A binder for this Streptomycetaceae phosphopantetheine binding protein must recognise a surface that is both oily and acidic. Its helices present aromatic and aliphatic side chains close to carboxylates and polar loops. Covering the nonpolar groups is generally favorable, but burying a charge without a partner is costly.

Target sequence: MTAPMSSGPTLQEFTALCADILGVPELAPESNFFDEGGDSISAARLAVELDERWELQIDMFEIFTAANIHELHSGMSEALSVE

Starting antibody Fv: VH: EVQLVESGGGLVQPGGSLRLSCAASGFTISSSTVHWVRQAPGKGLEWVAYIRLQYGETSYADSVKGRFTISADTSKNTAYLQMNSLRAEDTAVYYCARVEVGYTEALDYWGQGTLVTVSS VL: DIQMTQSPSSLSASVGDRVTITCRASQSIAYSLAWYQQKPGKAPKLLIYSASKLFSGVPSRFSGSRSGTDFTLTISSLQPEDFATYYCQQYLFAPYTFGQGTKVEIK

Structure prediction before any mutation:
Amino acid sequence: MTAPMSSGPTLQEFTALCADILGVPELAPESNFFDEGGDSISAARLAVELDERWELQIDMFEIFTAANIHELHSGMSEALSVE
Amino acid sequence: EVQLVESGGGLVQPGGSLRLSCAASGFTISSSTVHWVRQAPGKGLEWVAYIRLQYGETSYADSVKGRFTISADTSKNTAYLQMNSLRAEDTAVYYCARVEVGYTEALDYWGQGTLVTVSS
Amino acid sequence: DIQMTQSPSSLSASVGDRVTITCRASQSIAYSLAWYQQKPGKAPKLLIYSASKLFSGVPSRFSGSRSGTDFTLTISSLQPEDFATYYCQQYLFAPYTFGQGTKVEIK
């Protein structure tokens, strides 16, 4: 079975990426990126990884203002749906 | 109308100190990020420092760390650059510029600049 | 620190020419690249942000593009008011370094 790489990370993939960037073993999708130890440097690293892996453009403003990882992921999925 | 006005530039001896001001109008700096960028005569732009007032975060270029301090007084809607232990290579026009919340981190409004000359 | 290598240092062009200026980042900056225009004795003005997005009020003859860590500012048909120095800046990782600038002169 093949799944084309077409639109961005799944929530599970995104949550795992955030955990890896923050250096923690796991995160809940309801966790806030900055409450879990995120800062401007780790947010910039997240932006680089999303660009490199999925060619996904995300502004630092969006990362700073999302209530939790799930909301941030949902916002990215909506942006990809809009032409 | 959004405006940034720098002041406090002038002639100062090496080793001396100077405080620059960046007075903002038409927006509130407390929800903004303010930058200082300098340009030596005939040279390019060099980023100096920022203060991200929403989070109280500051950052400095290596060339000014330990000598320059960026701060703000939100009641006066004004940012400051305290420059100590000044050197000849600090001679430049100093601009303040801002990042508007809800945009990117690009510098969308700049002041007119204030000249600092460090010379014996 | 991220180095921003801008080229050319200067160029001569005529009104109506297509002008291309490039900027290379020493490491990934994703899309966090701005272009500024500066005229003598004046502060810089923002032209392009997020590598390719046109800032409000900027004429549509200006455009930006990205290929990996290579970024391009294009002026599709040069106008008399476009003779200026142009700078790129990365704004992903502090220090937020600028390119060395490109002076666009009248031929």

All structures and binding effects described here are computer predictions, not measurements. Antibody residues are marked HC (heavy chain) or LC (light chain) and numbered sequentially along each chain; unmarked residues belong to the target. Each trial is compared with the working design, the best so far.

## Trial 1: LC 28 and 92

At first look, changing LC serine 28 to alanine and LC leucine 92 to phenylalanine seems to hurt predicted binding severely. LC Ser28 only grazes Val48, Asp51 and Glu52, whereas LC Leu92 in CDR-L3 rests against Ala44 and Met60. The variant has no reliable pose, and this pair alone cannot show which substitution is responsible.

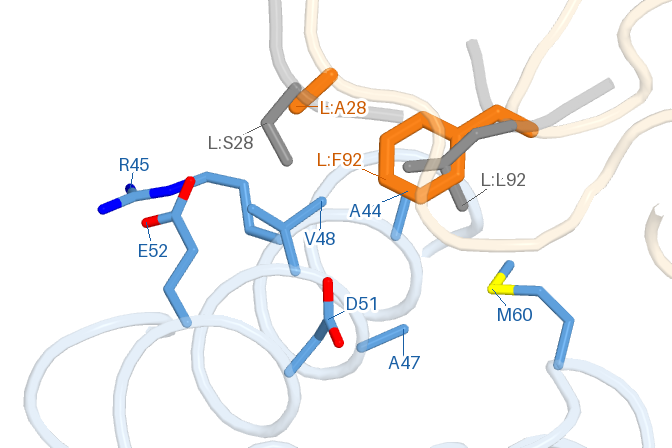
LC leucine 92 to phenylalanine and LC serine 28 to alanine near Ala44, Val48, Asp51 and Met60, with old side chains gray, new ones orange and target residues blue. Each close-up shows one of several predicted models, with close polar atoms joined by dashes; some don't hold up in repeat predictions, and the text doesn't count them.

## Trial 2: LC 92

In this binder, LC leucine 92 to phenylalanine alone sharply reduces predicted binding. Again no dependable pose emerges. The space between Ala44 and Met60 probably accepts a flexible, branched side chain more readily than a rigid ring.

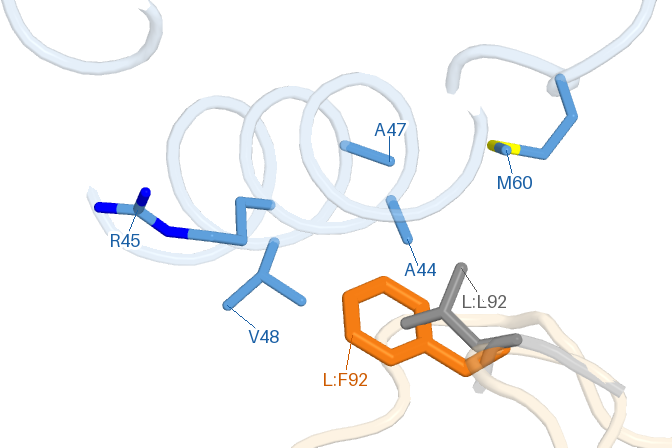
LC leucine 92 to phenylalanine, overlaid on the earlier pose beside Ala44, Val48 and Met60.

## Trial 3: LC 30, 31 and 93

Taken together, LC alanine 30 to tyrosine, LC tyrosine 31 to glutamine and LC phenylalanine 93 to isoleucine appear to disfavor modelled binding strongly. The original residues lie, respectively, against Asp51, against Gln57, and across Ala44, Arg45 and Val48. Three packing contacts change shape at once, and without a credible pose their effects cannot be separated.

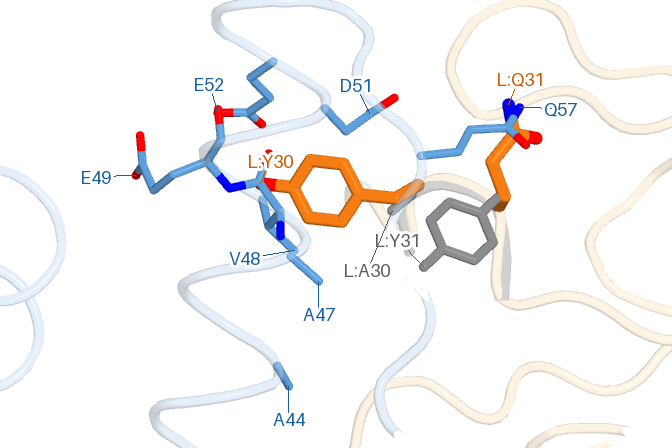
LC tyrosine 31 to glutamine and LC alanine 30 to tyrosine, overlaid on the earlier pose near Asp51 and Gln57.

## Trial 4: HC 52 and LC 93

For predicted binding, HC arginine 52 to lysine with LC phenylalanine 93 to histidine is very harmful. HC Arg52 in CDR-H2 packs against Phe64, and LC Phe93 covers the helix around Ala44. Lysine lacks arginine's flat stacking group and histidine is more polar than phenylalanine, so either could explain why the pose becomes uncertain.

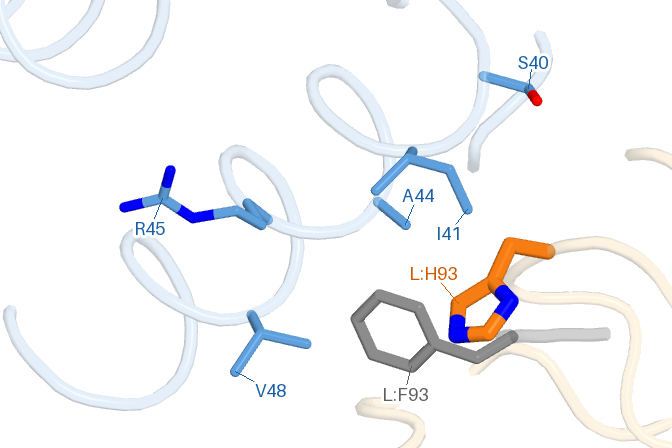
LC phenylalanine 93 to histidine, with Ala44, Arg45 and Val48.

## Trial 5: HC 52 and 103

On inspection, HC arginine 52 to phenylalanine with HC tyrosine 103 to lysine seems to help predicted binding. HC Phe52 keeps the contact with Phe64 and adds Phe61, plausibly a better match for two aromatic rings than a charged group. In CDR-H3, HC Lys103 brushes Asp59 where the tyrosine brushed Phe61.

HC Val99 also reaches Phe61, while HC Glu105 now presses against the like-charged Asp59. Neither substitution can take sole credit, and both enter the working design.

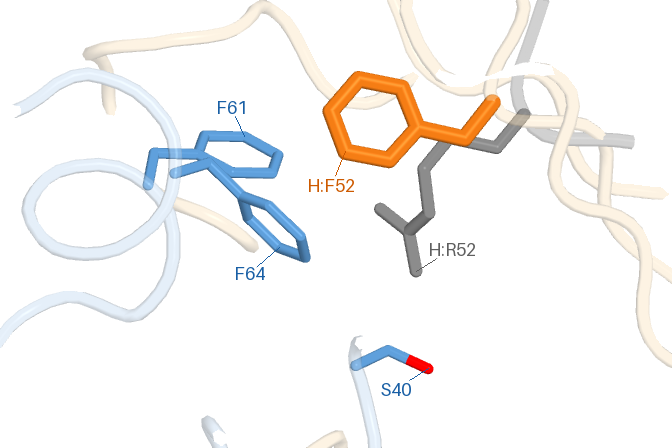
HC arginine 52 to phenylalanine, with Phe61 and Phe64.

## Trial 6: LC 50 and 92

In this binder, LC serine 50 to aspartate with LC leucine 92 to phenylalanine reduces computed binding. LC Ser50 in CDR-L2 hydrogen-bonds to Gln57, but the aspartate finds no lasting partner. The antibody adopts a different pose, with LC Phe92 against Arg53, consistent with the ring fitting poorly between Ala44 and Met60.

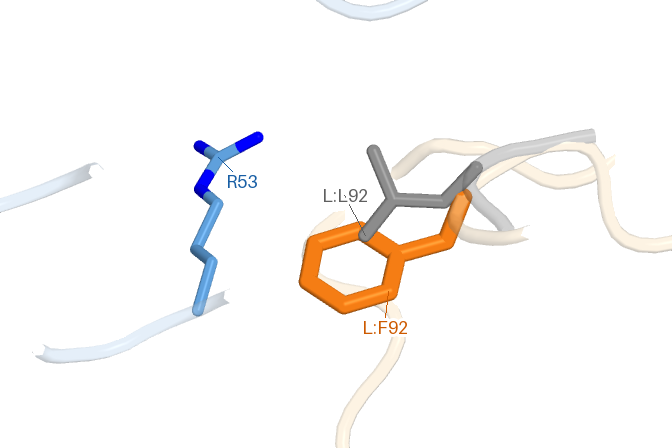
LC leucine 92 to phenylalanine beside Arg53, with the old binder overlaid on the new pose.

## Trial 7: LC 28 and 50

As a pair, LC serine 28 to aspartate and LC serine 50 to threonine appear to disfavor predicted binding heavily. No trustworthy pose results. The aspartate would put negative charge near Asp51 and Glu52, and threonine's extra methyl might disturb the hydrogen bond to Gln57.

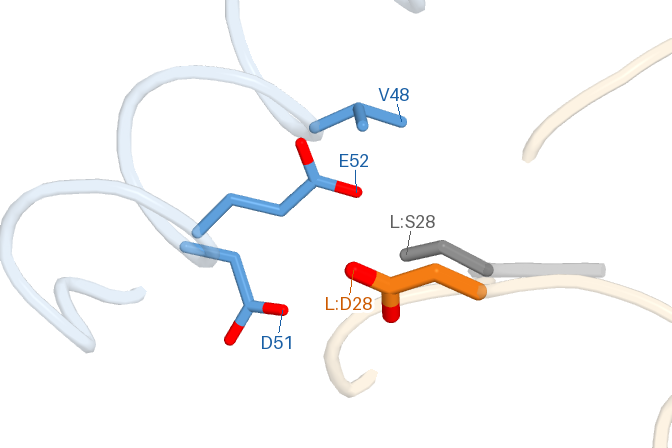
LC serine 28 to aspartate, overlaid on the earlier pose near Val48, Asp51 and Glu52.

## Trial 8: HC 105

For modelled binding, HC glutamate 105 to phenylalanine is highly detrimental. Although it sits close to Asp59, the glutamate hydrogen-bonds to the backbone of Met60 and Phe61 and packs against all three residues. A phenyl ring cannot replace those bonds, which may be why this variant has no well-defined pose.

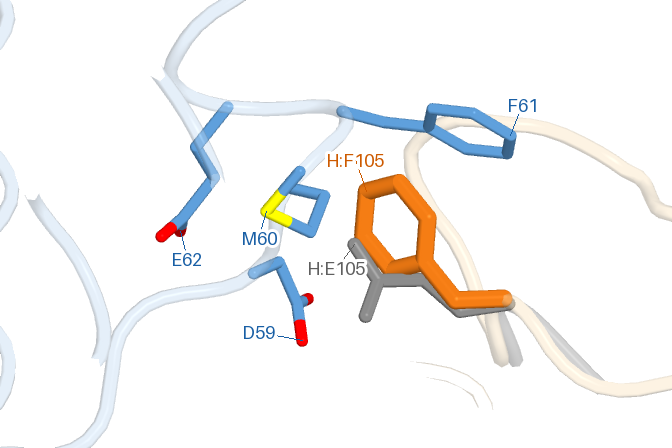
HC glutamate 105 to phenylalanine, overlaid on the earlier pose beside Asp59, Met60 and Phe61.

## Trial 9: HC 55, 100 and 105

At first look, combining HC tyrosine 55 to isoleucine, HC glutamate 100 to serine and HC glutamate 105 to phenylalanine seems to help predicted binding. HC Ile55 gives up tyrosine's hydrogen bond to the Phe64 backbone but packs on both Phe34 and Phe64. HC Ser100, like its predecessor, merely skims Phe61. HC Phe105 lies against Met60 and Phe64, and its backbone hydrogen-bonds to Asp59.

HC Thr104 gains a hydrogen bond to Asp59, and LC Ser50 a backbone hydrogen bond with Gln57. Meanwhile HC Phe52, Val99 and Val101 lose their packing on Phe61, and HC Glu57 comes near the like-charged Asp39.

The phenylalanine that fails alone thus works in company, perhaps because its partners let the loops resettle, with two fewer negative charges facing an acidic target. All three substitutions are carried forward.

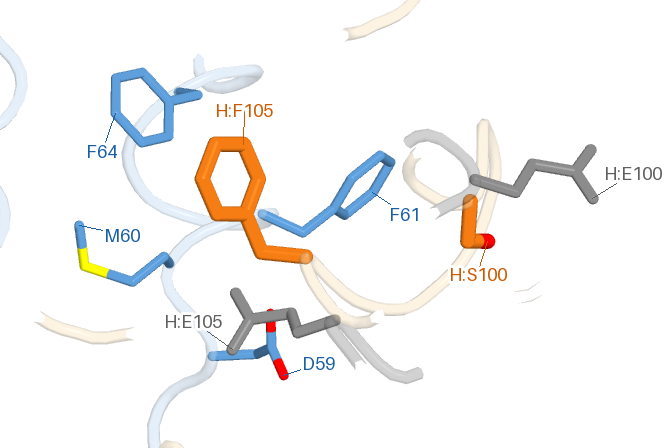
HC glutamate 105 to phenylalanine and HC glutamate 100 to serine, with Asp59, Met60, Phe61 and Phe64.

## Trial 10: HC 100

In this binder, HC serine 100 to arginine reduces predicted binding. The arginine loses serine's faint contact with Phe61 and makes no persistent new one, while HC Thr104 and Phe105 lose their hydrogen bonds to Asp59. The long side chain probably unsettles CDR-H3, despite its complementary charge.

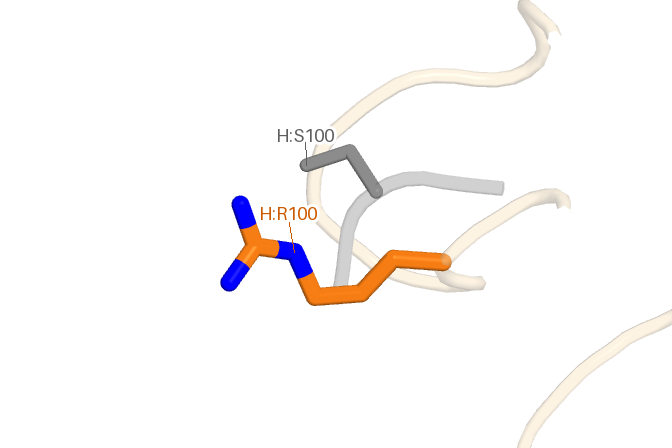
HC serine 100 to arginine, with no target residue close enough to draw.

## Trial 11: HC 102 and 103, LC 92

Taken together, HC glycine 102 to serine, HC lysine 103 to alanine and LC leucine 92 to proline appear to disfavor computed binding strongly. Both HC positions remain marginal contacts, while LC Pro92 keeps Ala44 but no longer reaches Met60. HC Ile55 leaves Phe64, and both CDR-H3 hydrogen bonds to Asp59 disappear. A new salt bridge from LC Lys53 to Asp59 and added packing on Val48 evidently do not compensate.

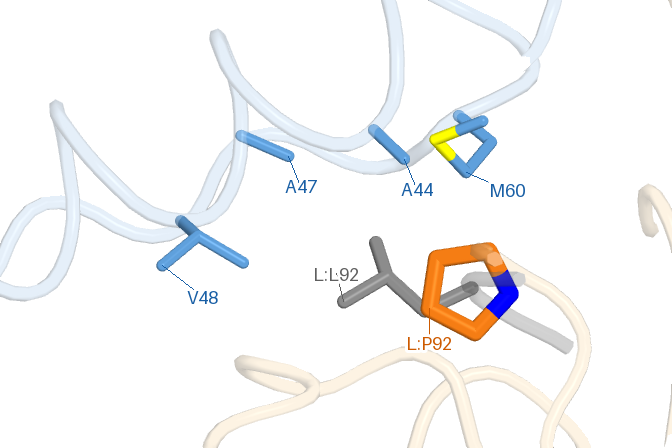
LC leucine 92 to proline, with Ala44, Val48 and Met60.

## Trial 12: LC 93

For predicted binding, LC phenylalanine 93 to leucine is beneficial. In the working design the ring packs only on Ala44, whereas leucine engages Ile41 as well, and neighboring LC Leu92 gains Val48. The smaller side chain seems to seat CDR-L3 more snugly along the helix, outweighing a lost hydrogen bond from HC Tyr50 to Ser40. This substitution joins the working design.

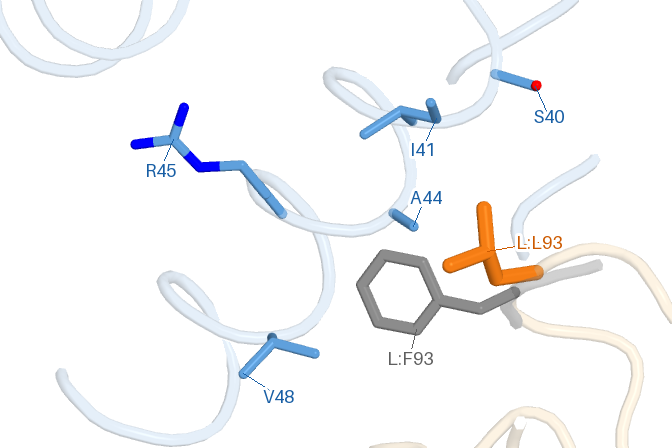
LC phenylalanine 93 to leucine, with Ile41, Ala44 and Val48.

## Trial 13: HC 54 and 101, LC 55

On inspection, HC glutamine 54 to serine, HC valine 101 to glycine and LC phenylalanine 55 to glutamine together seem to hurt predicted binding. HC 101 only brushes Phe61 before and after, and the other two positions have no regular contact with the target. The contacts do not explain the decline.

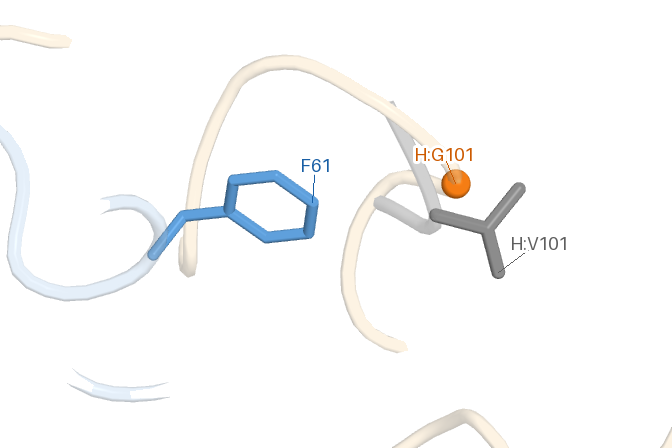
HC valine 101 to glycine, beside Phe61.

## Trial 14: HC 57 and LC 31

In this binder, HC glutamate 57 to alanine with LC tyrosine 31 to serine greatly reduces modelled binding. Alanine relieves the charge conflict with Asp39 but forfeits hydrogen bonds to both the side chain and backbone of Ser40. LC Ser31 retains Gln57 and loses Leu56.

The pose shifts, gaining packing on Phe61 and Asp59 but losing HC Ile55's contact with Phe34 and the CDR-H3 hydrogen bonds to Asp59. Either substitution may have removed an anchor.

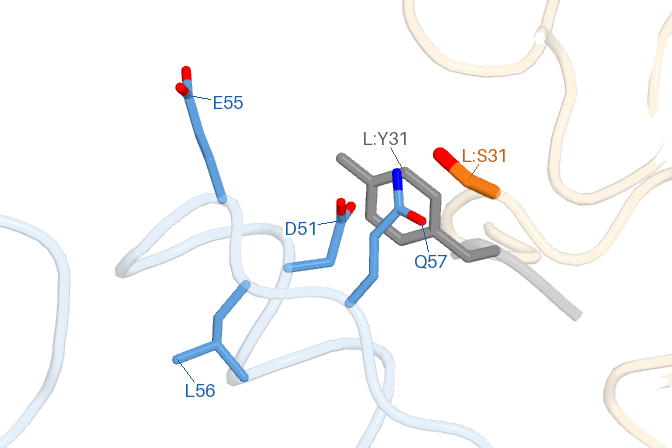
LC tyrosine 31 to serine, with Leu56 and Gln57.

## Trial 15: HC 33

Taken on its own, HC threonine 33 to valine appears to be roughly neutral for predicted binding. These similarly shaped side chains both stay clear of the target in CDR-H1, and the working design keeps threonine.

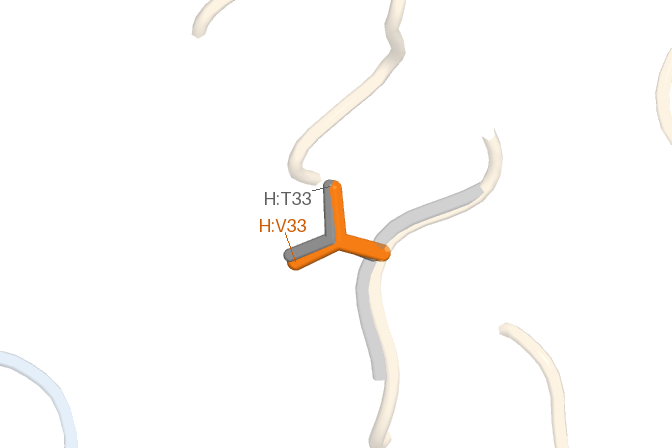
HC threonine 33 to valine, with no target residue within drawing range.

## Trial 16: HC 106

For computed binding, HC alanine 106 to valine is very harmful. Neither residue steadily touches the target, yet HC Thr104 and LC Ser50 lose their hydrogen bonds to Asp59. Extra bulk probably displaces CDR-H3. New packing by HC Val99 on Phe61 and LC Tyr31 on Asp51 does not offset this, nor does moving HC Glu57 away from Asp39.

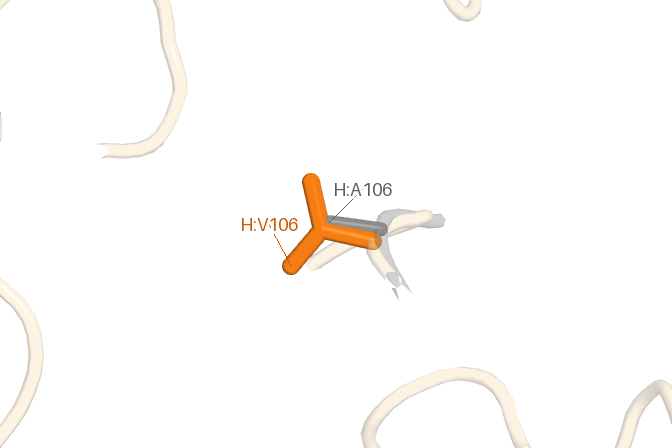
HC alanine 106 to valine, with no target residue near enough to show.

## The resulting design and its site

The best design is that of trial 12, carrying HC Phe52, Ile55, Ser100, Lys103 and Phe105, and LC Leu93. Its predicted binding is far better than the starting antibody's, and its interface is modelled with confidence.

Final sequence: VH: EVQLVESGGGLVQPGGSLRLSCAASGFTISSSTVHWVRQAPGKGLEWVAYIFLQIGETSYADSVKGRFTISADTSKNTAYLQMNSLRAEDTAVYYCARVSVGKTFALDYWGQGTLVTVSS VL: DIQMTQSPSSLSASVGDRVTITCRASQSIAYSLAWYQQKPGKAPKLLIYSASKLFSGVPSRFSGSRSGTDFTLTISSLQPEDFATYYCQQYLLAPYTFGQGTKVEIK

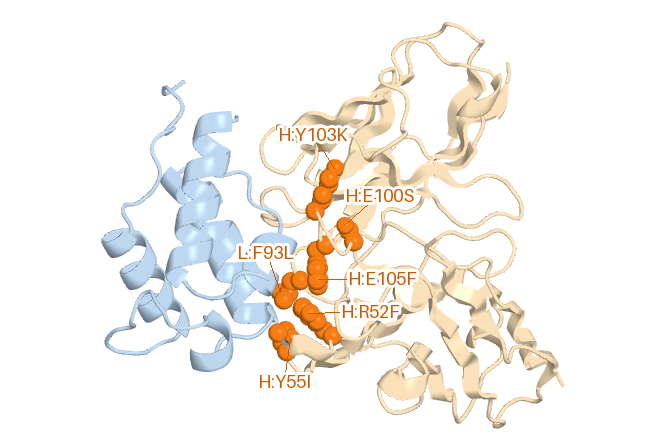
The whole final complex, with the target pale blue, the binder pale orange and side chains that differ from the start as orange spheres.

The predictions favor hydrophobic cover matched to each patch. HC Phe52, Ile55 and Phe105 together cover Phe34, Met60, Phe61 and Phe64, although HC Phe105 is favored only with its accompanying substitutions. Leucines at LC 92 and 93 suit the surface formed by Ile41, Ala44, Val48 and Met60 better than phenylalanines. LC Ala30 fits against Asp51, and LC Tyr31 spans Leu56 and Gln57.

The favored models also give polar groups specific partners. HC Thr104, the HC Phe105 backbone, LC Ser50 and LC Tyr91 hydrogen-bond to Asp59, HC Glu57 holds Ser40, and framework LC Arg66 pairs with Asp51. The predictions argue against a ring at LC 92 and extra bulk at HC 100 or 106. From combined substitutions, they also caution against aspartate at LC 28 or 50, and against removing a like charge without replacing its hydrogen bonds.